# Exploring substitutions in a minibinder against MobC

The target is the plasmid mobilization relaxosome protein MobC from Sphingobacteriaceae.

Target sequence: MPRRKAKECDLLQHKLQTRVNAAKFKQLSELAAKAANGSTSDLLRDILNNRQLVVHTVDKTLAEYMPELIRIRKEINAIGNNINQVTRYFNQCQEETKKIFFATRVAGLYEKSASKAEELLRVIEQLGERWLRK

Starting binder sequence: DDDDDDEEEEEEEVEKFKKQLKRFRKKFKRNKKKYKKLKKSDFDDKEAIKEAFQFLEEMSEHLEDFESMIEFLLNQ

All structures here are computed, so every effect on binding is a prediction rather than a measurement.

## Design 1: Val14Phe/Met59Ile

Problem: How does the starting binder respond to Val14Phe in helix 1 and Met59Ile in helix 2?

Solution: Predicted binding is stronger, and this design becomes the reference, the basis for further substitutions and comparisons. Val14 has no steady partner, whereas the larger Phe14 reaches target Trp131. Ile59 keeps methionine's contacts with target Ile83 and Tyr110 but loses Leu109. The added aromatic packing may help, though neither substitution is tested alone.

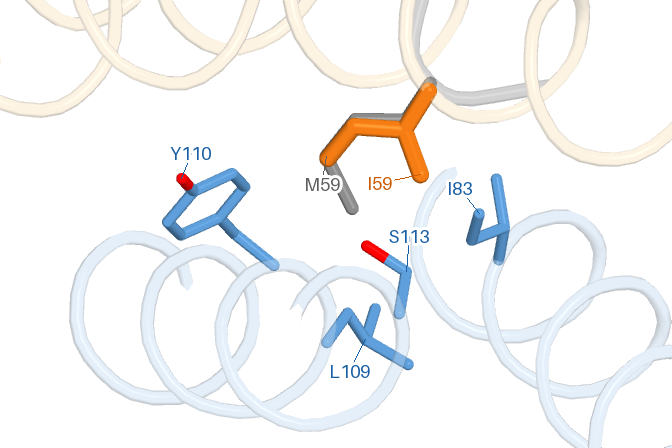
Met59Ile near target Ile83, Leu109 and Tyr110, with the old side chain gray, the new one orange and target residues blue. Each close-up shows one of several predicted models, with close polar atoms joined by dashes; the text counts only contacts that most of the models share.

## Design 2: Ala52Leu/Glu67Leu

Problem: What happens when Ala52Leu/Glu67Leu adds two leucines to helix 2?

Solution: The calculation strongly disfavors the pair. In the reference, Ala52 rests against target Phe102 and Glu67 against target Arg73. The variant cannot be placed reliably, so contacts cannot explain the result.

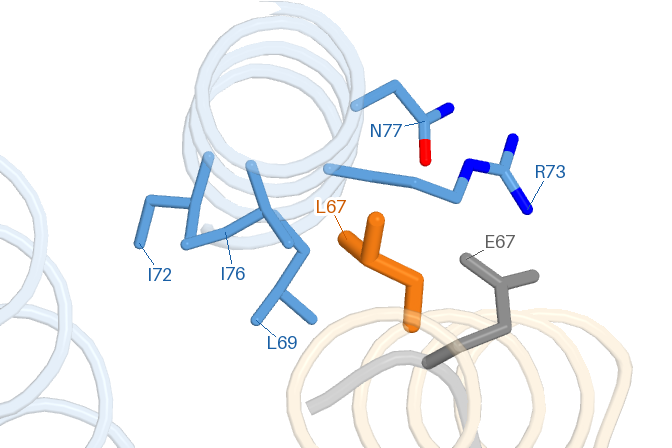
Glu67Leu overlaid on the reference pose, near target Arg73 and Ile76.

## Design 3: Glu67Leu/Leu74Glu

Problem: What if Glu67Leu comes with Leu74Glu, moving a negative charge along helix 2?

Solution: The predicted effect is neutral, and the reference stays. Leu67 contacts target Ile76 instead of Arg73. Glu74 keeps target Met66 and trades Leu69 and Ile70 for a salt bridge with Arg73, which may offset the lost hydrophobic packing.

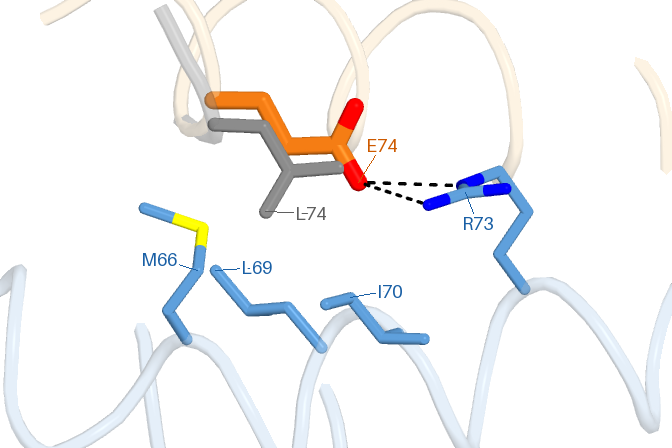
Leu74Glu beside target Met66, Leu69, Ile70 and Arg73.

## Design 4: Lys18Val/Ile70Val

Problem: How does a valine in each helix, Lys18Val/Ile70Val, fare?

Solution: This design is predicted to bind much more weakly. Position 18 loses a glancing contact with target Leu132. Val70, one carbon smaller than isoleucine, keeps target Arg73 and Leu120 but loses Leu69 and Ile72. An underfilled hydrophobic patch is a plausible cause, although Lys18Val may contribute.

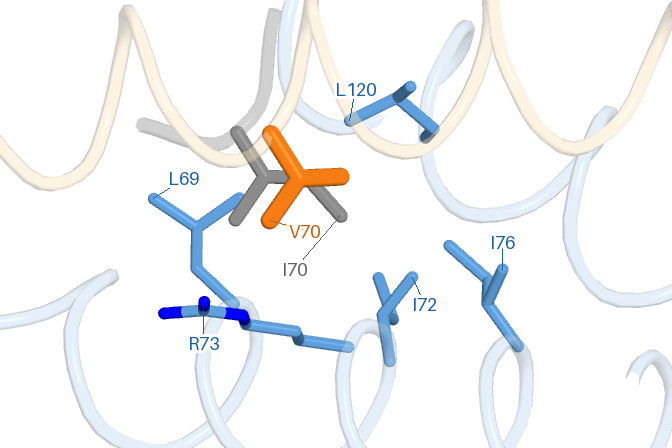
Ile70Val among target Leu69, Ile72, Arg73 and Leu120.

## Design 5: Phe43Asn/Phe53Tyr

Problem: What follows from adding polarity with Phe43Asn in the connecting loop and Phe53Tyr in helix 2?

Solution: The predicted effect is strongly negative, and no dependable pose emerges. In the reference, Phe43 meets target Ala103, while Phe53 lies against target Thr87, Phe90, Asn91 and Phe102. Losing the loop's hydrophobic ring may be costly, but the two effects cannot be separated.

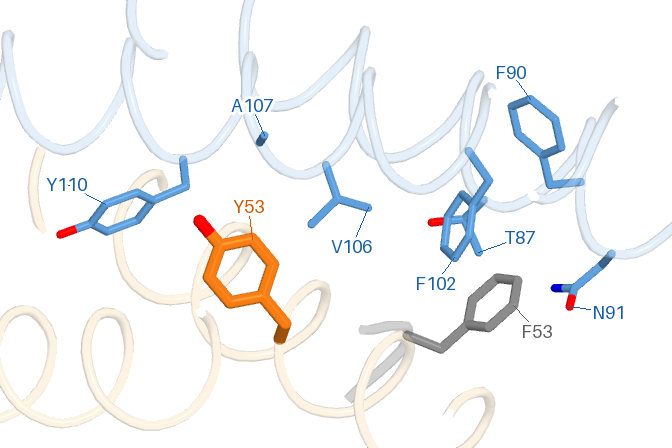
Phe53Tyr overlaid on the reference pose, near target Thr87, Phe90, Asn91 and Phe102.

## Design 6: Ile49Val/Phe72Leu

Problem: What does trimming both ends of helix 2 with Ile49Val/Phe72Leu do?

Solution: Predicted binding is far weaker. Position 49 exchanges target Lys99 and Phe102 for Phe90, and position 72 loses target Trp131. The binder shifts, and its Phe17, Phe24 and Ala52 also lose contacts, suggesting a disturbance across both helices.

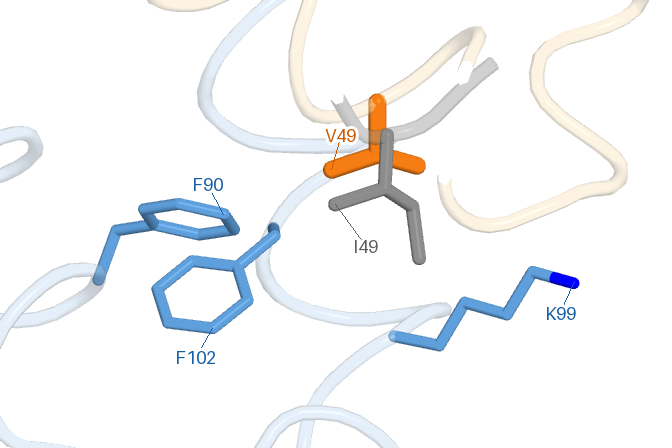
Ile49Val with target Phe90, Lys99 and Phe102.

## Design 7: Phe28His/Phe66Ala

Problem: What is the effect of replacing an interface phenylalanine in each helix, Phe28His/Phe66Ala?

Solution: The design is predicted to bind more tightly and becomes the reference. His28 keeps target Ala114 and Glu118, loses Ala117, and adds a hydrogen bond to Glu118. Phe66 contacts target Ile72, Ile76, Lys116, Ala117 and Leu120, whereas Ala66 only grazes Ile76 and Leu120. A polar ring plausibly suits the nearby carboxylate better, but the gain belongs to the pair.

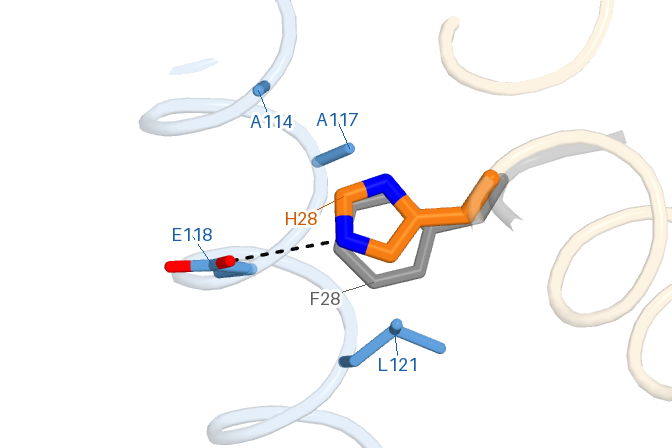
Phe28His beside target Ala114, Ala117 and Glu118.

## Design 8: Ala52Leu/Ala66Met

Problem: Does enlarging two helix 2 alanines, Ala52Leu/Ala66Met, matter?

Solution: Predicted binding is about the same, so neither is kept. Leu52 adds target Ala103 and Val106 to its Phe102 contact, and Met66 reaches target Ile76, Lys116, Ala117 and Leu120. More packing need not bring a gain. Both substitutions of Design 2 are thus tolerated in other settings, which points to context.

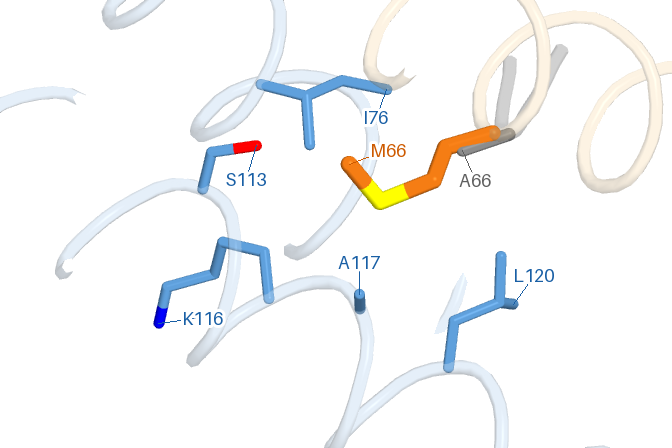
Ala66Met near target Ile76, Lys116, Ala117 and Leu120.

## Design 9: Tyr35Phe/Phe72Leu

Problem: How do Tyr35Phe in helix 1 and Phe72Leu in helix 2 perform together?

Solution: The pair is predicted to be neutral, leaving the reference in place. Without the hydroxyl, Phe35 still lies against target Ala107 and Tyr110. Position 72 has no steady partner before or after, so unlike in Design 6, it has little to lose.

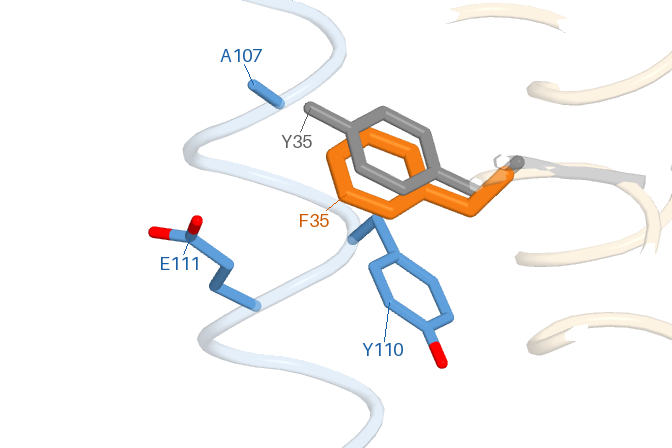
Tyr35Phe with target Ala107, Tyr110 and Glu111.

## Design 10: Glu71Ser/Leu73Val

Problem: What comes of shortening two side chains late in helix 2 with Glu71Ser/Leu73Val?

Solution: The calculation shows no clear preference, and the reference stands. Ser71 merely brushes target Arg73, where glutamate forms a salt bridge. Val73 keeps target Leu69 and Trp131 but loses Ile124. Neither lost interaction appears essential here.

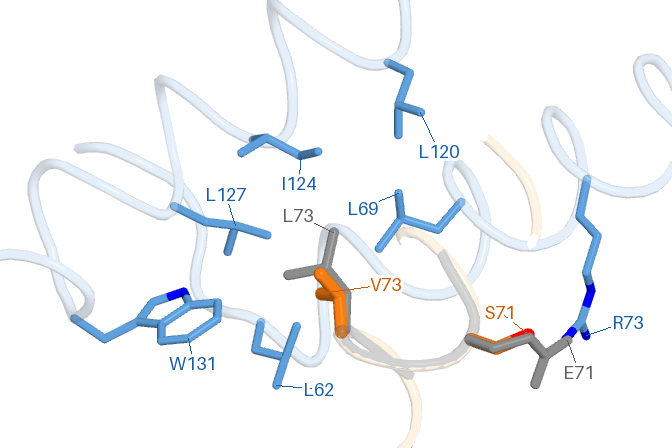
Glu71Ser/Leu73Val near target Leu69, Arg73, Ile124 and Trp131.

## Design 11: Leu21Glu/Phe53Glu

Problem: What happens when Leu21Glu/Phe53Glu puts a charge on the contact face of each helix?

Solution: Predicted binding hardly changes, and the pair is not adopted. Glu21 contacts target Ile124 as leucine does. Glu53 retains target Phe90 and Asn91 but loses Thr87 and Phe102. Glutamate's methylene groups may supply some of the original packing.

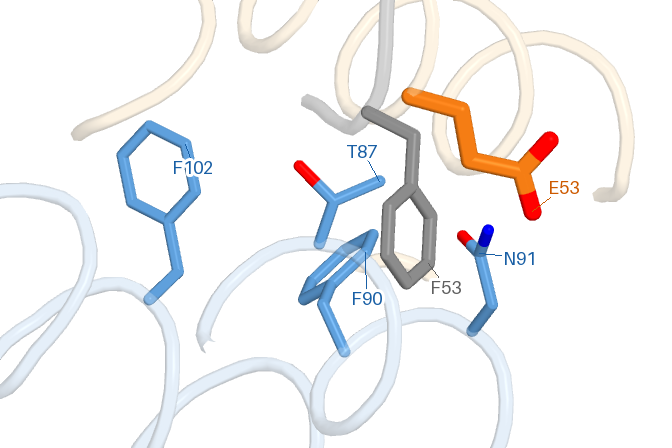
Phe53Glu beside target Thr87, Phe90, Asn91 and Phe102.

## Design 12: Phe43Leu/Leu63Tyr

Problem: How does Phe43Leu in the loop combine with Leu63Tyr in helix 2?

Solution: The combination is predicted to be strongly deleterious. Leu43 loses phenylalanine's contacts with target Phe102, Ala103 and Val106. Tyr63 keeps target Ile76 and Ser113, now hydrogen bonding to that serine's side chain and backbone, but loses Ile79. The new polar bonds apparently cannot make up for the lost packing.

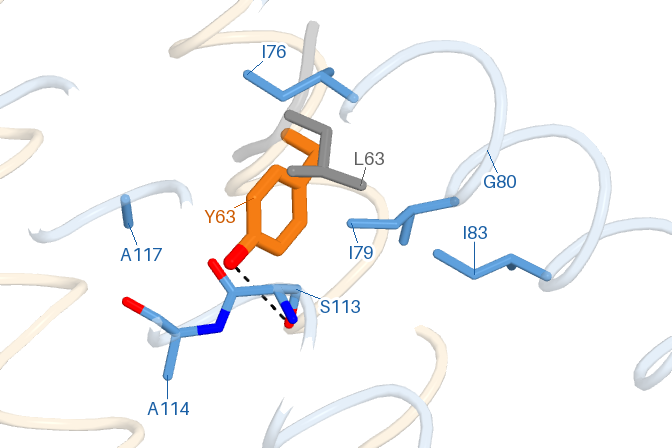
Leu63Tyr among target Ile76, Ile79 and Ser113.

## Design 13: Asn31Gln/Tyr35Phe

Problem: What do two conservative helix 1 substitutions, Asn31Gln/Tyr35Phe, bring?

Solution: Their predicted effect is neutral, so the reference remains. Either amide at position 31 only skims target Tyr110. Phe35 again preserves the contacts with target Ala107 and Tyr110, further suggesting that the hydroxyl is dispensable.

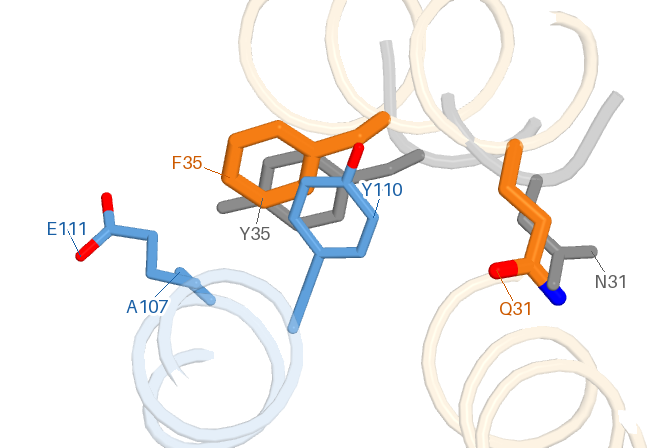
Asn31Gln/Tyr35Phe near target Ala107, Tyr110 and Glu111.

## Design 14: Ile49Met/His62Trp

Problem: How does helix 2 respond to a flexible chain and a larger ring, Ile49Met/His62Trp?

Solution: The design is predicted to bind about as tightly as the reference and is set aside. Met49 keeps target Phe102. Trp62 settles against target Ser113 and Ala117, where histidine scarcely reaches Ala117, without evident benefit.

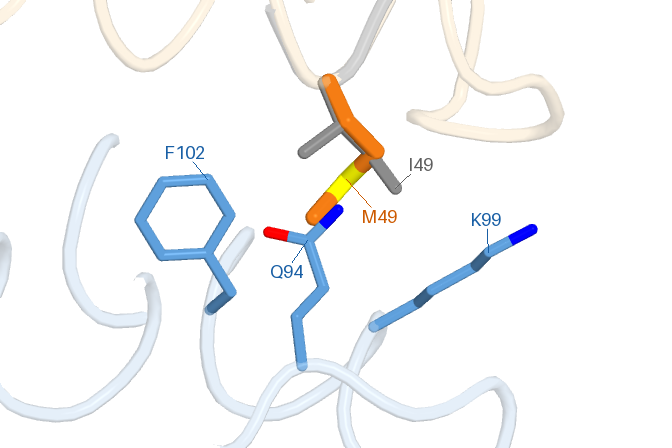
Ile49Met with target Gln94, Lys99 and Phe102.

## Design 15: Arg25Lys/Phe43Glu

Problem: What results from Arg25Lys in helix 1 and Phe43Glu in the loop?

Solution: Predicted binding is much weaker, with no trustworthy pose. In the reference, Arg25 leans on target Leu121, and Phe43 covers target Phe102, Ala103 and Val106. Lysine conserves the charge, so a carboxylate at that nonpolar patch is the likelier cause, though it is not isolated.

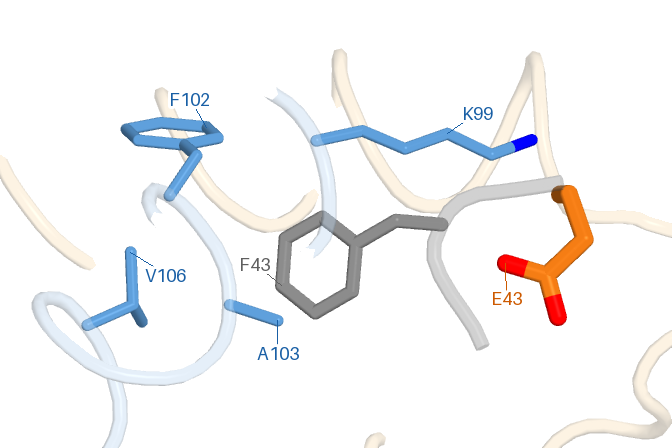
Phe43Glu overlaid on the reference pose, near target Phe102, Ala103 and Val106.

## Design 16: Lys18Glu/Gln76Trp

Problem: What if Lys18Glu reverses a helix 1 charge while Gln76Trp enlarges the C-terminal residue?

Solution: The calculation neither favors nor disfavors the pair, and the reference holds. Position 18 loses its salt bridge with target Glu129, while Trp76 meets target Trp131 as glutamine does. Binder His28 also loses its hydrogen bond to target Glu118, a caution against crediting that bond alone for Design 7.

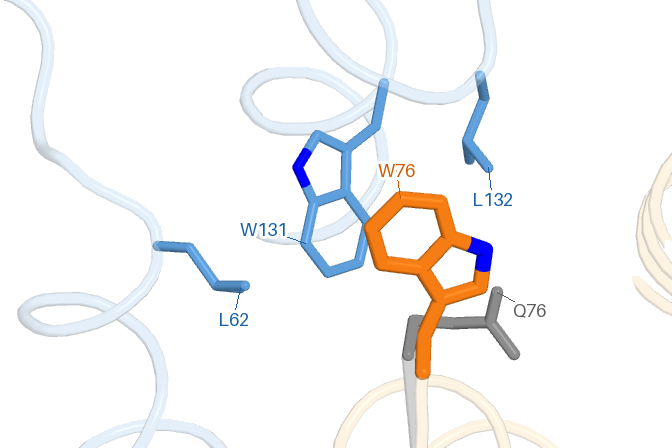
Gln76Trp beside target Leu62, Trp131 and Leu132.

## Design 17: Phe55Leu/Leu56Arg

Problem: How do the neighboring substitutions Phe55Leu/Leu56Arg in helix 2 fare?

Solution: Predicted binding is essentially unchanged, and neither is carried forward. Leu55 keeps target Tyr110 and adds Val106. Arg56 retains target Phe102 and Val106, exchanging Leu109 for Ile83 and Thr87. Its long aliphatic stem may stand in for leucine.

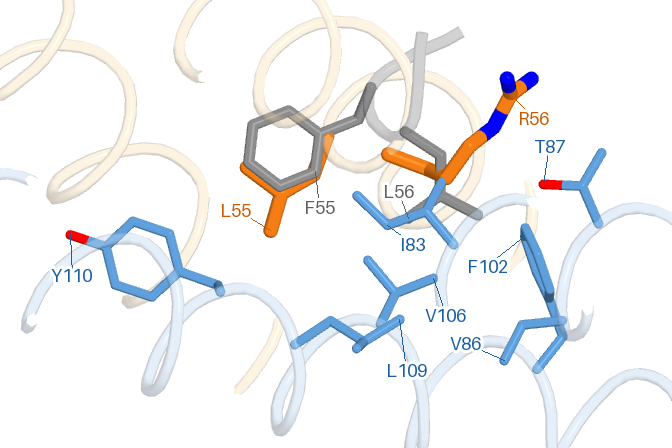
Phe55Leu/Leu56Arg among target Ile83, Thr87, Phe102, Val106 and Tyr110.

## What does MobC want from a binder?

The best overall is Design 7, which carries Val14Phe/Phe28His/Met59Ile/Phe66Ala. It is predicted to bind more tightly than the starting binder, with a confidently modeled interface.

Final binder sequence: DDDDDDEEEEEEEFEKFKKQLKRFRKKHKRNKKKYKKLKKSDFDDKEAIKEAFQFLEEISEHLEDAESMIEFLLNQ

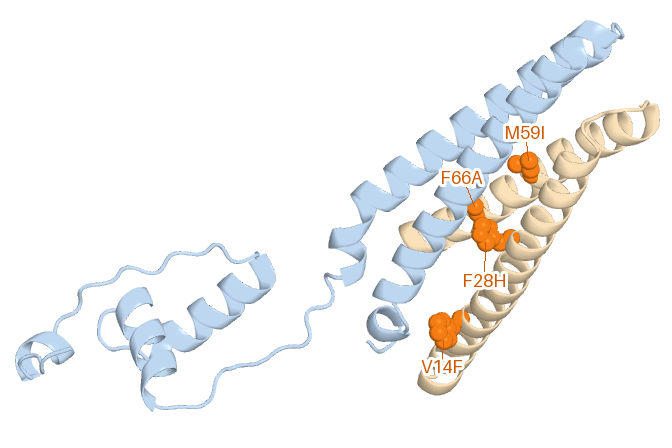
The final complex, with MobC pale blue, the binder pale orange and the substituted side chains as orange spheres.

The predictions favor a long, mostly hydrophobic face. On binder helix 2, Leu56, Ile59, Leu63 and Ile70 lay aliphatic side chains along a target strip running from Val106 and Tyr110 to Ile76 and Leu69. In the loop, they favor keeping the aromatic Phe43 against target Phe102, Ala103 and Val106. Every design replacing it fares far worse, though each carries a second substitution.

On helix 1, the calculation favors bulky Phe14, which ends up against target Glu129 and Leu132, and polar His28 beside target Glu118. These gains are shared with their respective helix 2 partners, branched Ile59 and small Ala66.

Besides replacing Phe43, the predictions argue against shortening binder Ile49 or Ile70 to valine, placing tyrosine at 63, or combining leucines at 52 and 67, at least in the pairings tried. They tolerate long charged side chains at binder positions 21, 53, 56 and 74, and show no clear reward for extra bulk at 62, 66 or 76.